Student: The target is a glutaredoxin from Bacillaceae, with this sequence: MRQNEVLVYTSDNCEQSQNVMQLLNQWDVPFQEKNISKHPPYLKELQADKVYATPVTYVRDERILGYQKGKLERLIGRS

The starting binder is a nanobody: EVQLVESGGGVVQPGGSLRLSCVASRIDFEEYNMAWYRQTPGNQRDWLATITSSGNLFYADSVKGRFTVSRDNAKNTVYLQMNSLRPEDTALYYCRDKTEGYWGQGTLVTVSS

A model of the two together, with the target as the first chain:
């Protein structure tokens, strides 16, 4: 994963996944989406990192579980 | 090298419709999130809509219900269908690769009576 890259694992019919991506779009932040519902091997990647729910956002050295607007803002921060 | 070329801009009356296109020069286009932005003079570029590689759609509140983003992966093209256009929609419209952050050159849309 590139140092400046934001990566979000998501699933279909998941409001928190939609909220994270909506926020990244509003903040004008480029990101890669890995949707575990459409591509099941992405779930294996998460389980290897001991993550069992979506969304999860990876940025720099951090892992953000769920829709945590405050933490997302602090770590990704538009400004 | 990634190139994004927008087209379809023009002059339209309030209440009218316009469809913008953006052609990408990238062979793995289907893996990319694509987005539309617009910019008015003296302001930053504003995000309008995103279609993800998985087909999820996101819209800014200002255009929700009026604009529709779509893609045709076979043609490496993303579209923005703009309906019920208003004078405040007048802007330079940009296509953006929302995965890696590349920008197109822009296409001008003018909405005036």
């Amino acid at each position: 994963m590139r140092q400046n890259e934001v990566l979000v694992y998501t699933s279909d019919n998941c409001e928190q996944s939609q909220n994270v991506m909506q926020l990244l779009n509003q903040w004008d932040v480029p990101f890669q989406e890995k949707n575990i519902s459409k591509h099941p091997p992405y779930l294996k990647e998460l389980q290897a990192d001991k993550v069992y729910a979506t969304p999860v956002t990876y940025v720099r050295d951090e892992r953000i579980l769920g829709y945590q607007k405050g933490k997302l803002e602090r770590l990704i921060g538009r400004s | 090298e990634v190139q994004l070329v927008e087209s379809g801009g023009g002059v339209v009356q309030p209440g009218g419709s316009l469809r913008l296109s953006c052609v990408a020069s990238r062979i793995d286009f289907e893996e990319y999130n694509m987005a539309w932005y617009r910019q008015t003079p003296g302001n930053q570029r504003d995000w309008l809509a995103t279609i993800t590689s998985s087909g999820n759609l996101f819209y800014a509140d200002s255009v929700k219900g009026r604009f529709t983003v779509s893609r045709d992966n076979a043609k490496n093209t993303v579209y923005l269908q703009m309906n019920s256009l208003r004078p405040e929609d007048t802007a330079l419209y940009y296509c953006r690769d929302k995965t890696e952050g590349y920008w197109g050159q822009g296409t001008l849309v003018t909405v005036s009576s």

Where does it sit?

Tutor: Across the target's helix from Q18 to Q26, the loop from D28 to F31, and the following strand. Numbering is sequential along each chain, not by an antibody scheme. All structures and binding outcomes here are computed, not measured.

Student: The first substitution is S54F in CDR2. The serine hydrogen-bonds to target E33 and touches N35 and K38. Is the variant a weaker or stronger partner?

Tutor: Neither, by prediction, so the start remains the running best. Phenylalanine rests against all three, perhaps offsetting the lost bond.

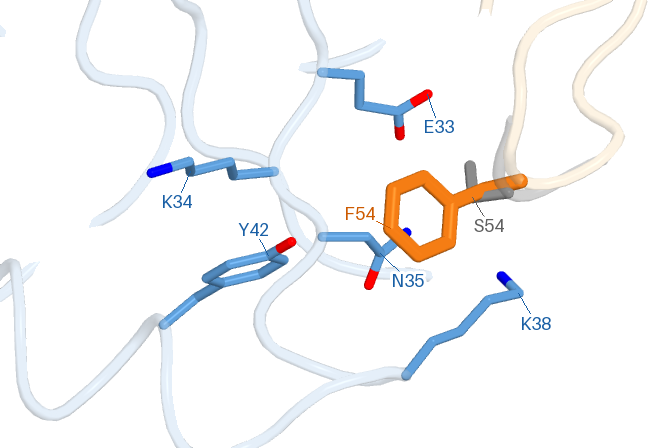
S54F near target E33, N35 and K38, with the old side chain gray, the new orange and target residues blue. Only one of the repeated predictions is pictured each time, with dashes for its possible hydrogen bonds; the text counts only contacts that most of the models share.

Student: G101 in CDR3 grazes target P30. Is G101R an upgrade?

Tutor: More of a predicted sidegrade, so glycine stays. Arginine leans on P30, but binder S54 loses touch with target N35.

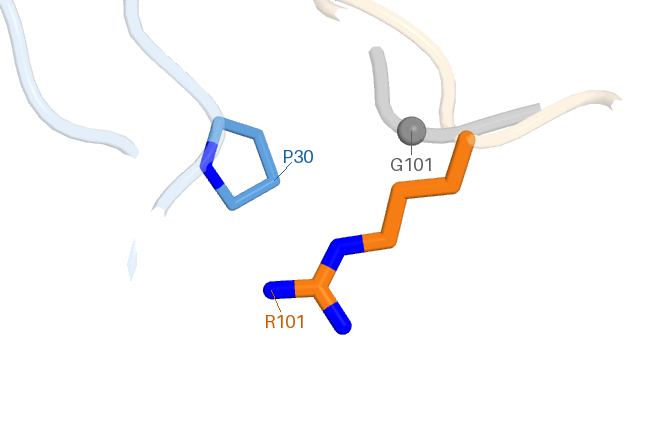
G101R beside target P30.

Student: E100 in CDR3 also skims target P30. Would dropping E100R mean missing a better binder?

Tutor: No, it is expected to bind about the same. Arginine finds no lasting contact, which probably explains why.

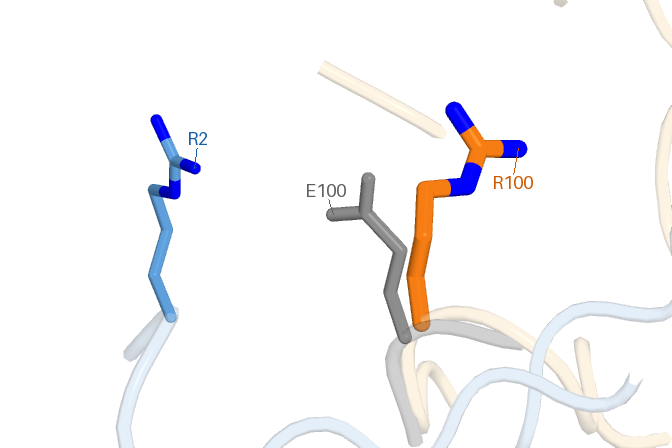
E100R with target R2.

Student: N56 in CDR2 hydrogen-bonds to target E33. Will the target be bound less tightly after N56Q?

Tutor: No, more tightly in the model, making this the running best. Glutamine bonds to target D12 and Q18 instead, its extra carbon plausibly bringing the amide within reach.

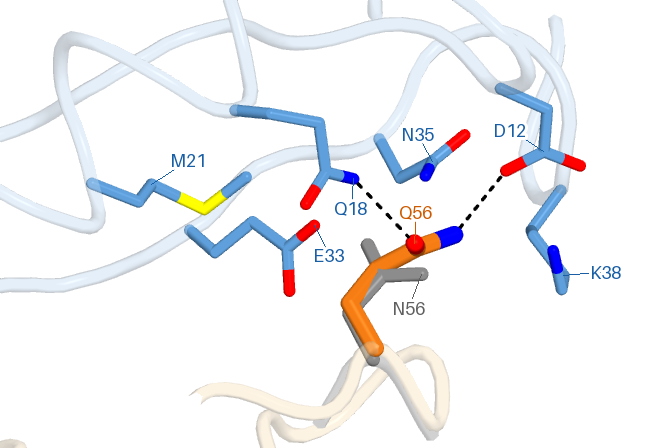
N56Q among target D12, Q18 and E33.

Student: F58 in CDR2 lies against target Q18, M21 and Q22. Does F58K make a weaker or stronger partner?

Tutor: Far weaker, the prediction says. No reliable pose emerges, but a charge probably suits this patch around methionine poorly.

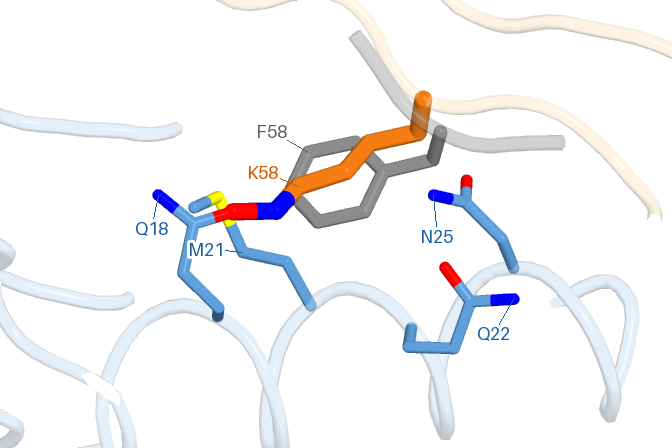
F58K with target Q18, M21 and Q22.

Student: Next door, Y59 hydrogen-bonds through its backbone to target Q22. Is Y59L an upgrade?

Tutor: No, a predicted downgrade. That bond survives, while binder Q56 trades target D12 for E33, so the effect may be indirect.

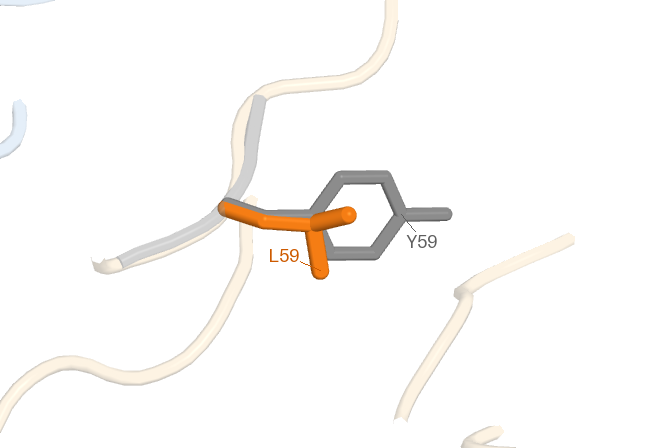
Y59L, with no target residue close enough to draw.

Student: T99 in CDR3 rests on target Q32. If I drop T99D, do I miss a better binder?

Tutor: No, drop it; computed binding declines. Aspartate's backbone bonds to target R2, but the Q32 contact goes, as does binder R96's bond to the target D28 backbone. The loop may be seated less well.

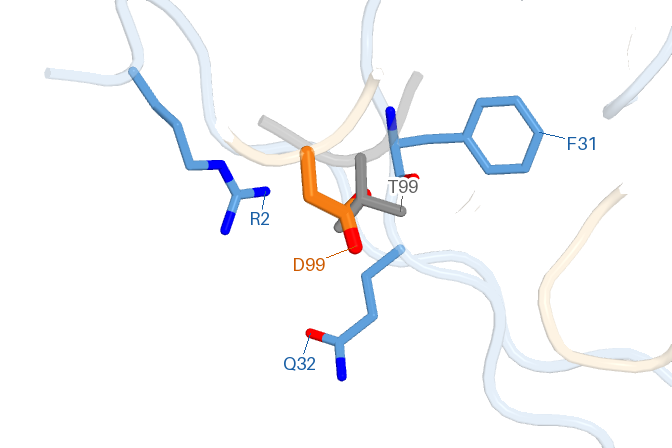
T99D with target R2, F31 and Q32.

Student: Back to Y59 and its backbone bond to target Q22. Will Y59R loosen binding?

Tutor: Yes, it is predicted to. Arginine only brushes Q22, and binder Q56 again loses target D12. Tyrosine may help hold this stretch in shape.

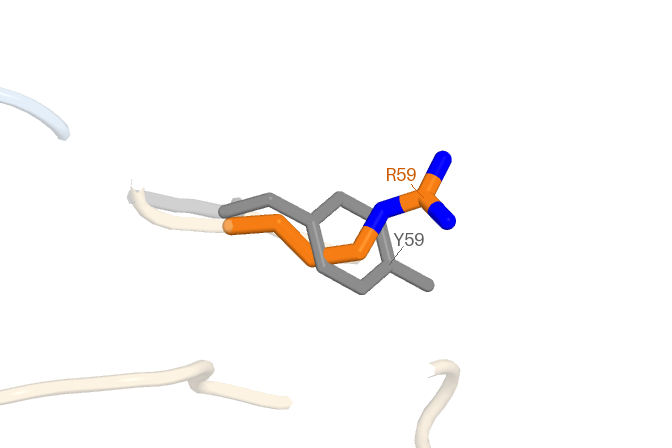
Y59R, with no target residue near enough to show.

Student: K98 in CDR3 bonds to the backbone of target V29 and pairs backbone to backbone with F31. Is K98Q a weaker or stronger partner?

Tutor: Much stronger, by prediction, and it joins N56Q in the running best. Glutamine keeps the pairing and hydrogen-bonds to target N25, while binder T99 settles against F31. A neutral amide is probably easier to bury here than a charge.

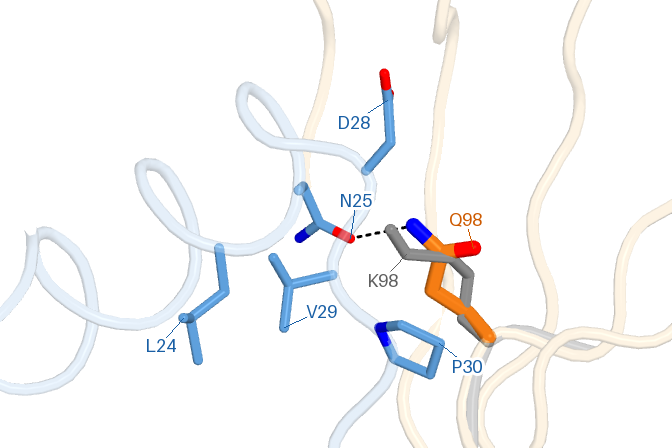
K98Q beside target N25, D28 and V29.

Student: E100 now grazes target R2 and P30. Is E100D an upgrade?

Tutor: No, a modelled sidegrade, and it isn't kept. Aspartate merely skims P30. With arginine also making little difference, this position looks peripheral.

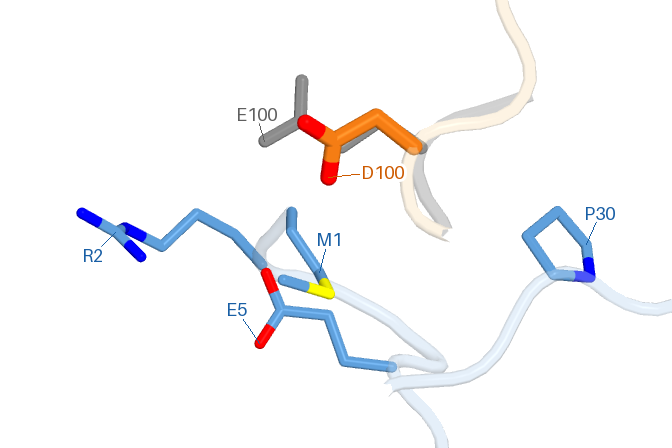
E100D with target R2 and P30.

Student: S54 now hydrogen-bonds to target E33 and N35. Would skipping S54F this time mean missing a better binder?

Tutor: No, predicted binding declines. The ring touches target E33, N35 and K38, but the bonds vanish. Serine seems to have more to lose than in the first step, so a substitution's effect can depend on its background.

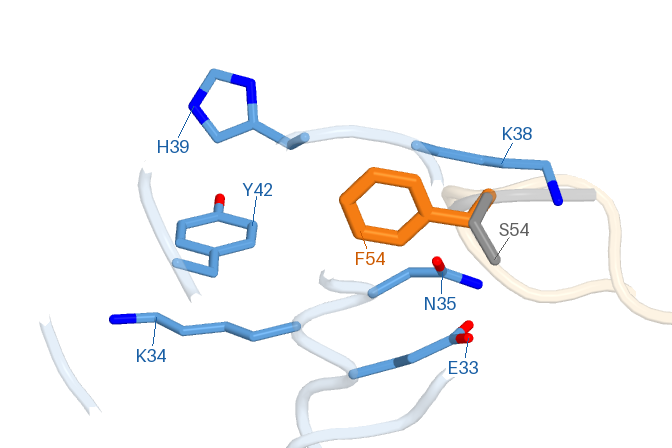
S54F near target E33, N35 and K38.

Student: G101 still only brushes target P30. Will the target be held less tightly after G101E?

Tutor: Yes, far less tightly in the model. Glutamate finds no stable partner, and binder N33, W47 and T52 each lose some packing, suggesting a disturbance across the interface.

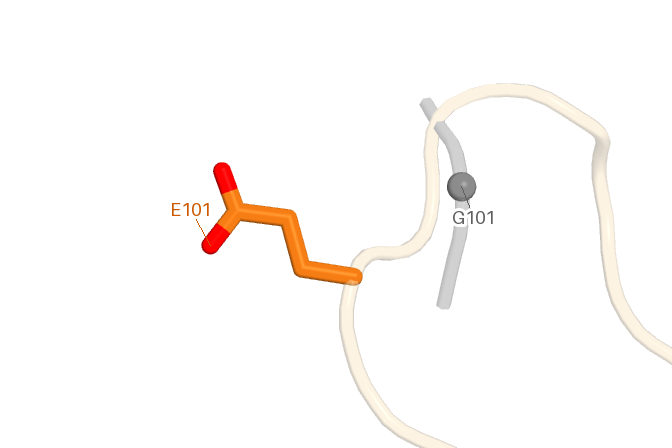
G101E, with the old binder laid onto the new pose and no target residue close enough to draw.

Student: T50 in CDR2 nestles against target N25 and hydrogen-bonds to it. Is T50K weaker or stronger?

Tutor: Much weaker, as computed. There is no trustworthy pose to inspect, but long, charged lysine probably cannot fit where threonine does.

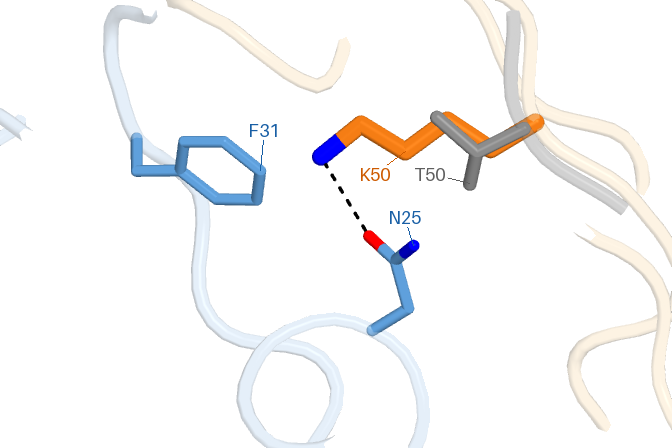
T50K with target N25 and F31.

Student: F58 still covers target Q18, M21 and Q22. Is F58L an upgrade?

Tutor: Yes, a predicted upgrade, carried into the running best. Leucine keeps those contacts, and binder Q56 gains a bond to target T10 and contact with M21. Unlike lysine, leucine keeps the spot nonpolar, and its smaller size may give Q56 room.

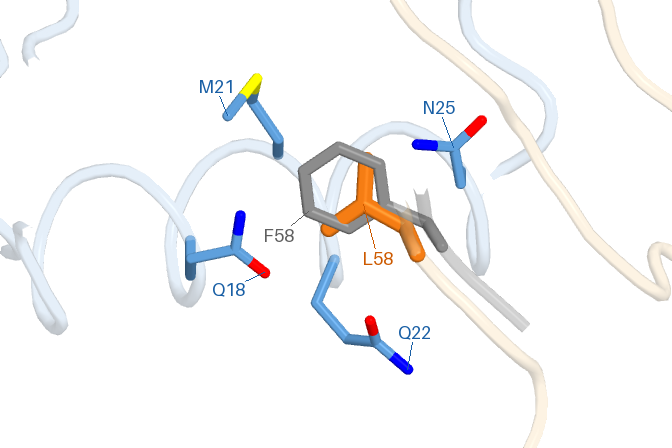
F58L against target Q18, M21 and Q22.

Student: G101I replaces that glycine at the edge of target P30. Would dropping it mean missing a better binder?

Tutor: No, expected binding falls sharply. Isoleucine makes no lasting contact, and binder R96 and T99 lose bonds to the target backbone. Glycine may allow a favorable loop shape, though arginine, which reaches P30, is tolerated in the starting design.

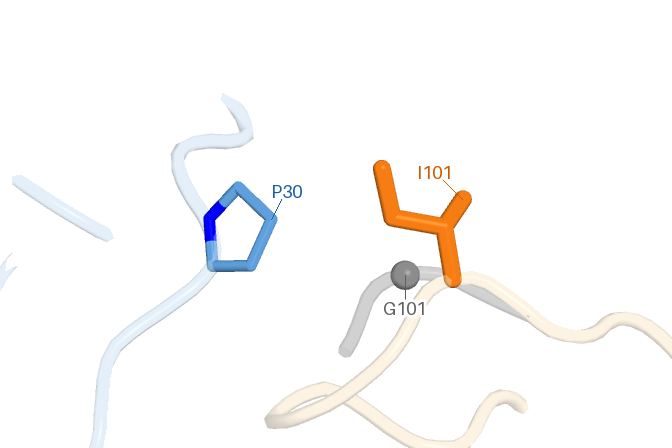
G101I beside target P30.

Student: R96 in CDR3 hydrogen-bonds to the backbone of target D28. Will R96A loosen the hold?

Tutor: Yes, greatly, by prediction. Alanine loses contact, the pose shifts, and binder Q98 loses its bond to target N25. Arginine's long reach probably anchors the orientation.

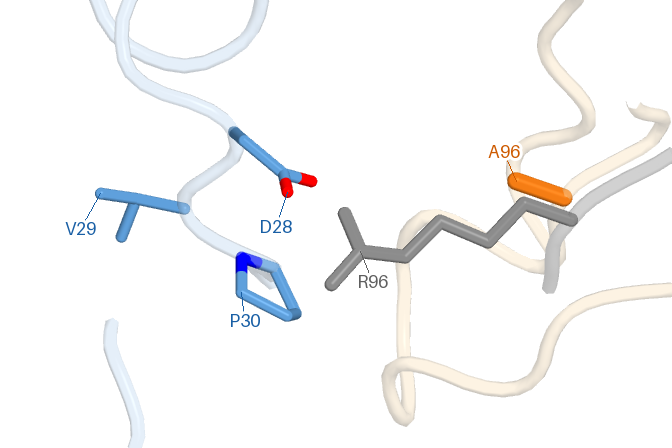
R96A with target D28, V29 and P30.

Student: N33 in CDR1 touches target F31 and bonds to its backbone. Is N33R a weaker or stronger partner?

Tutor: Far weaker, the model suggests. Arginine keeps both contacts and new bonds appear elsewhere, but binder Y37 leaves target D28, and binder T50 no longer presses on target N25. The added bulk may pry that region apart.

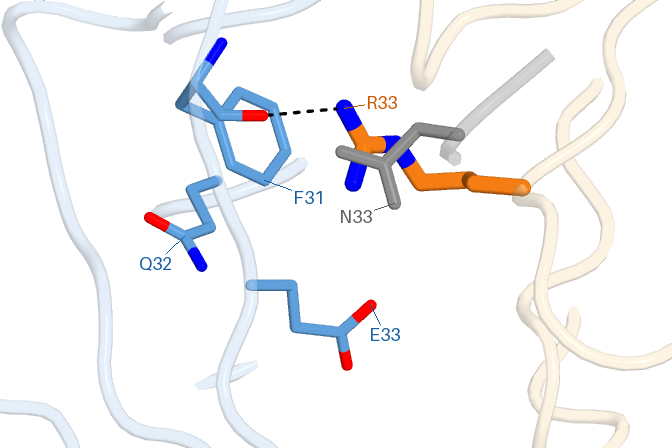
N33R near target F31, Q32 and E33.

Student: T99 now bonds to the backbone of target F31 and lies against F31 and Q32. Is T99M an upgrade?

Tutor: No, a large predicted downgrade. Methionine retains only the Q32 contact. Like aspartate, it lacks threonine's compact pairing of hydroxyl and methyl, which seems to suit this spot.

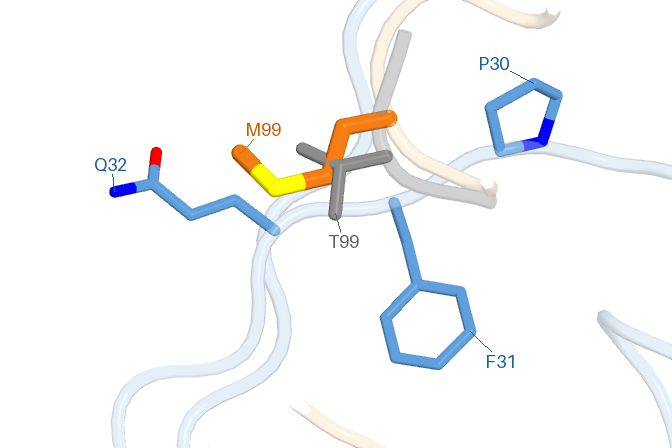
T99M with target P30, F31 and Q32.

Student: Q98 bonds to target N25 and pairs with the F31 backbone. Would I miss a better binder by dropping the reversal, Q98K?

Tutor: No, computed binding declines steeply. Lysine keeps the pairing but only touches N25, and binder T99 loses its hold on F31. That supports the case for an amide here.

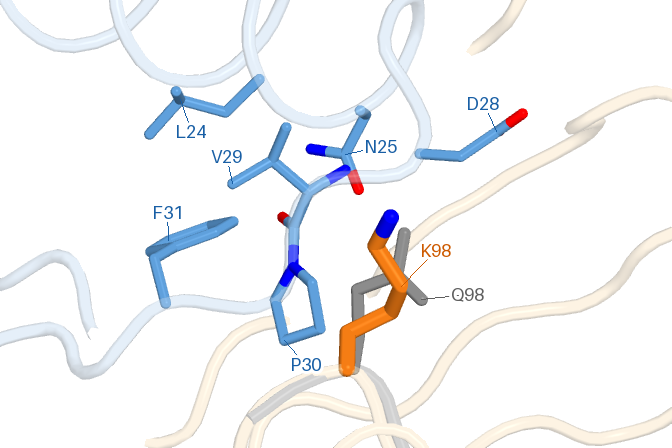
Q98K among target N25, V29 and F31.

Student: Which design comes out best overall?

Tutor: The one carrying N56Q, F58L and K98Q, with a confidently modelled interface and far better predicted binding than the start: EVQLVESGGGVVQPGGSLRLSCVASRIDFEEYNMAWYRQTPGNQRDWLATITSSGQLLYADSVKGRFTVSRDNAKNTVYLQMNSLRPEDTALYYCRDQTEGYWGQGTLVTVSS

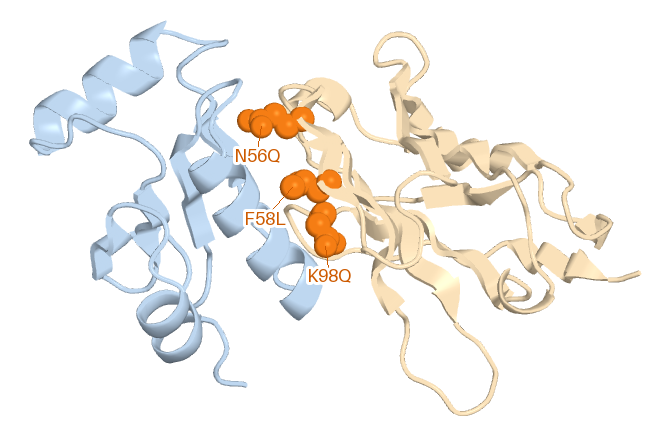
The final complex, target pale blue and binder pale orange, with side chains that differ from the start as orange spheres.

Student: So what does this target want from a binder?

Tutor: The predictions favor neutral hydrogen-bonding side chains of suitable length: glutamine at binder position 98 for target N25, and at 56 for target T10, Q18 and E33. At binder position 58 they favor a modest nonpolar residue, leucine, against the helix.

They also favor keeping compact polar residues: binder T50 at target N25, binder S54 at target E33 and N35, and binder N33 and T99 along the target F31 backbone. Binder R96 supplies the reach to target D28. Framework Y37 and W47, and CDR2's T52 and S53, also make contacts, though no step tests them.

They disfavor lysine at binder positions 50, 58 and 98, bulkier replacements for the compact residues, leucine or arginine at 59, and glutamate or isoleucine at 101. Judge a substitution by the whole interface, since a residue can keep its own contacts while others lose theirs.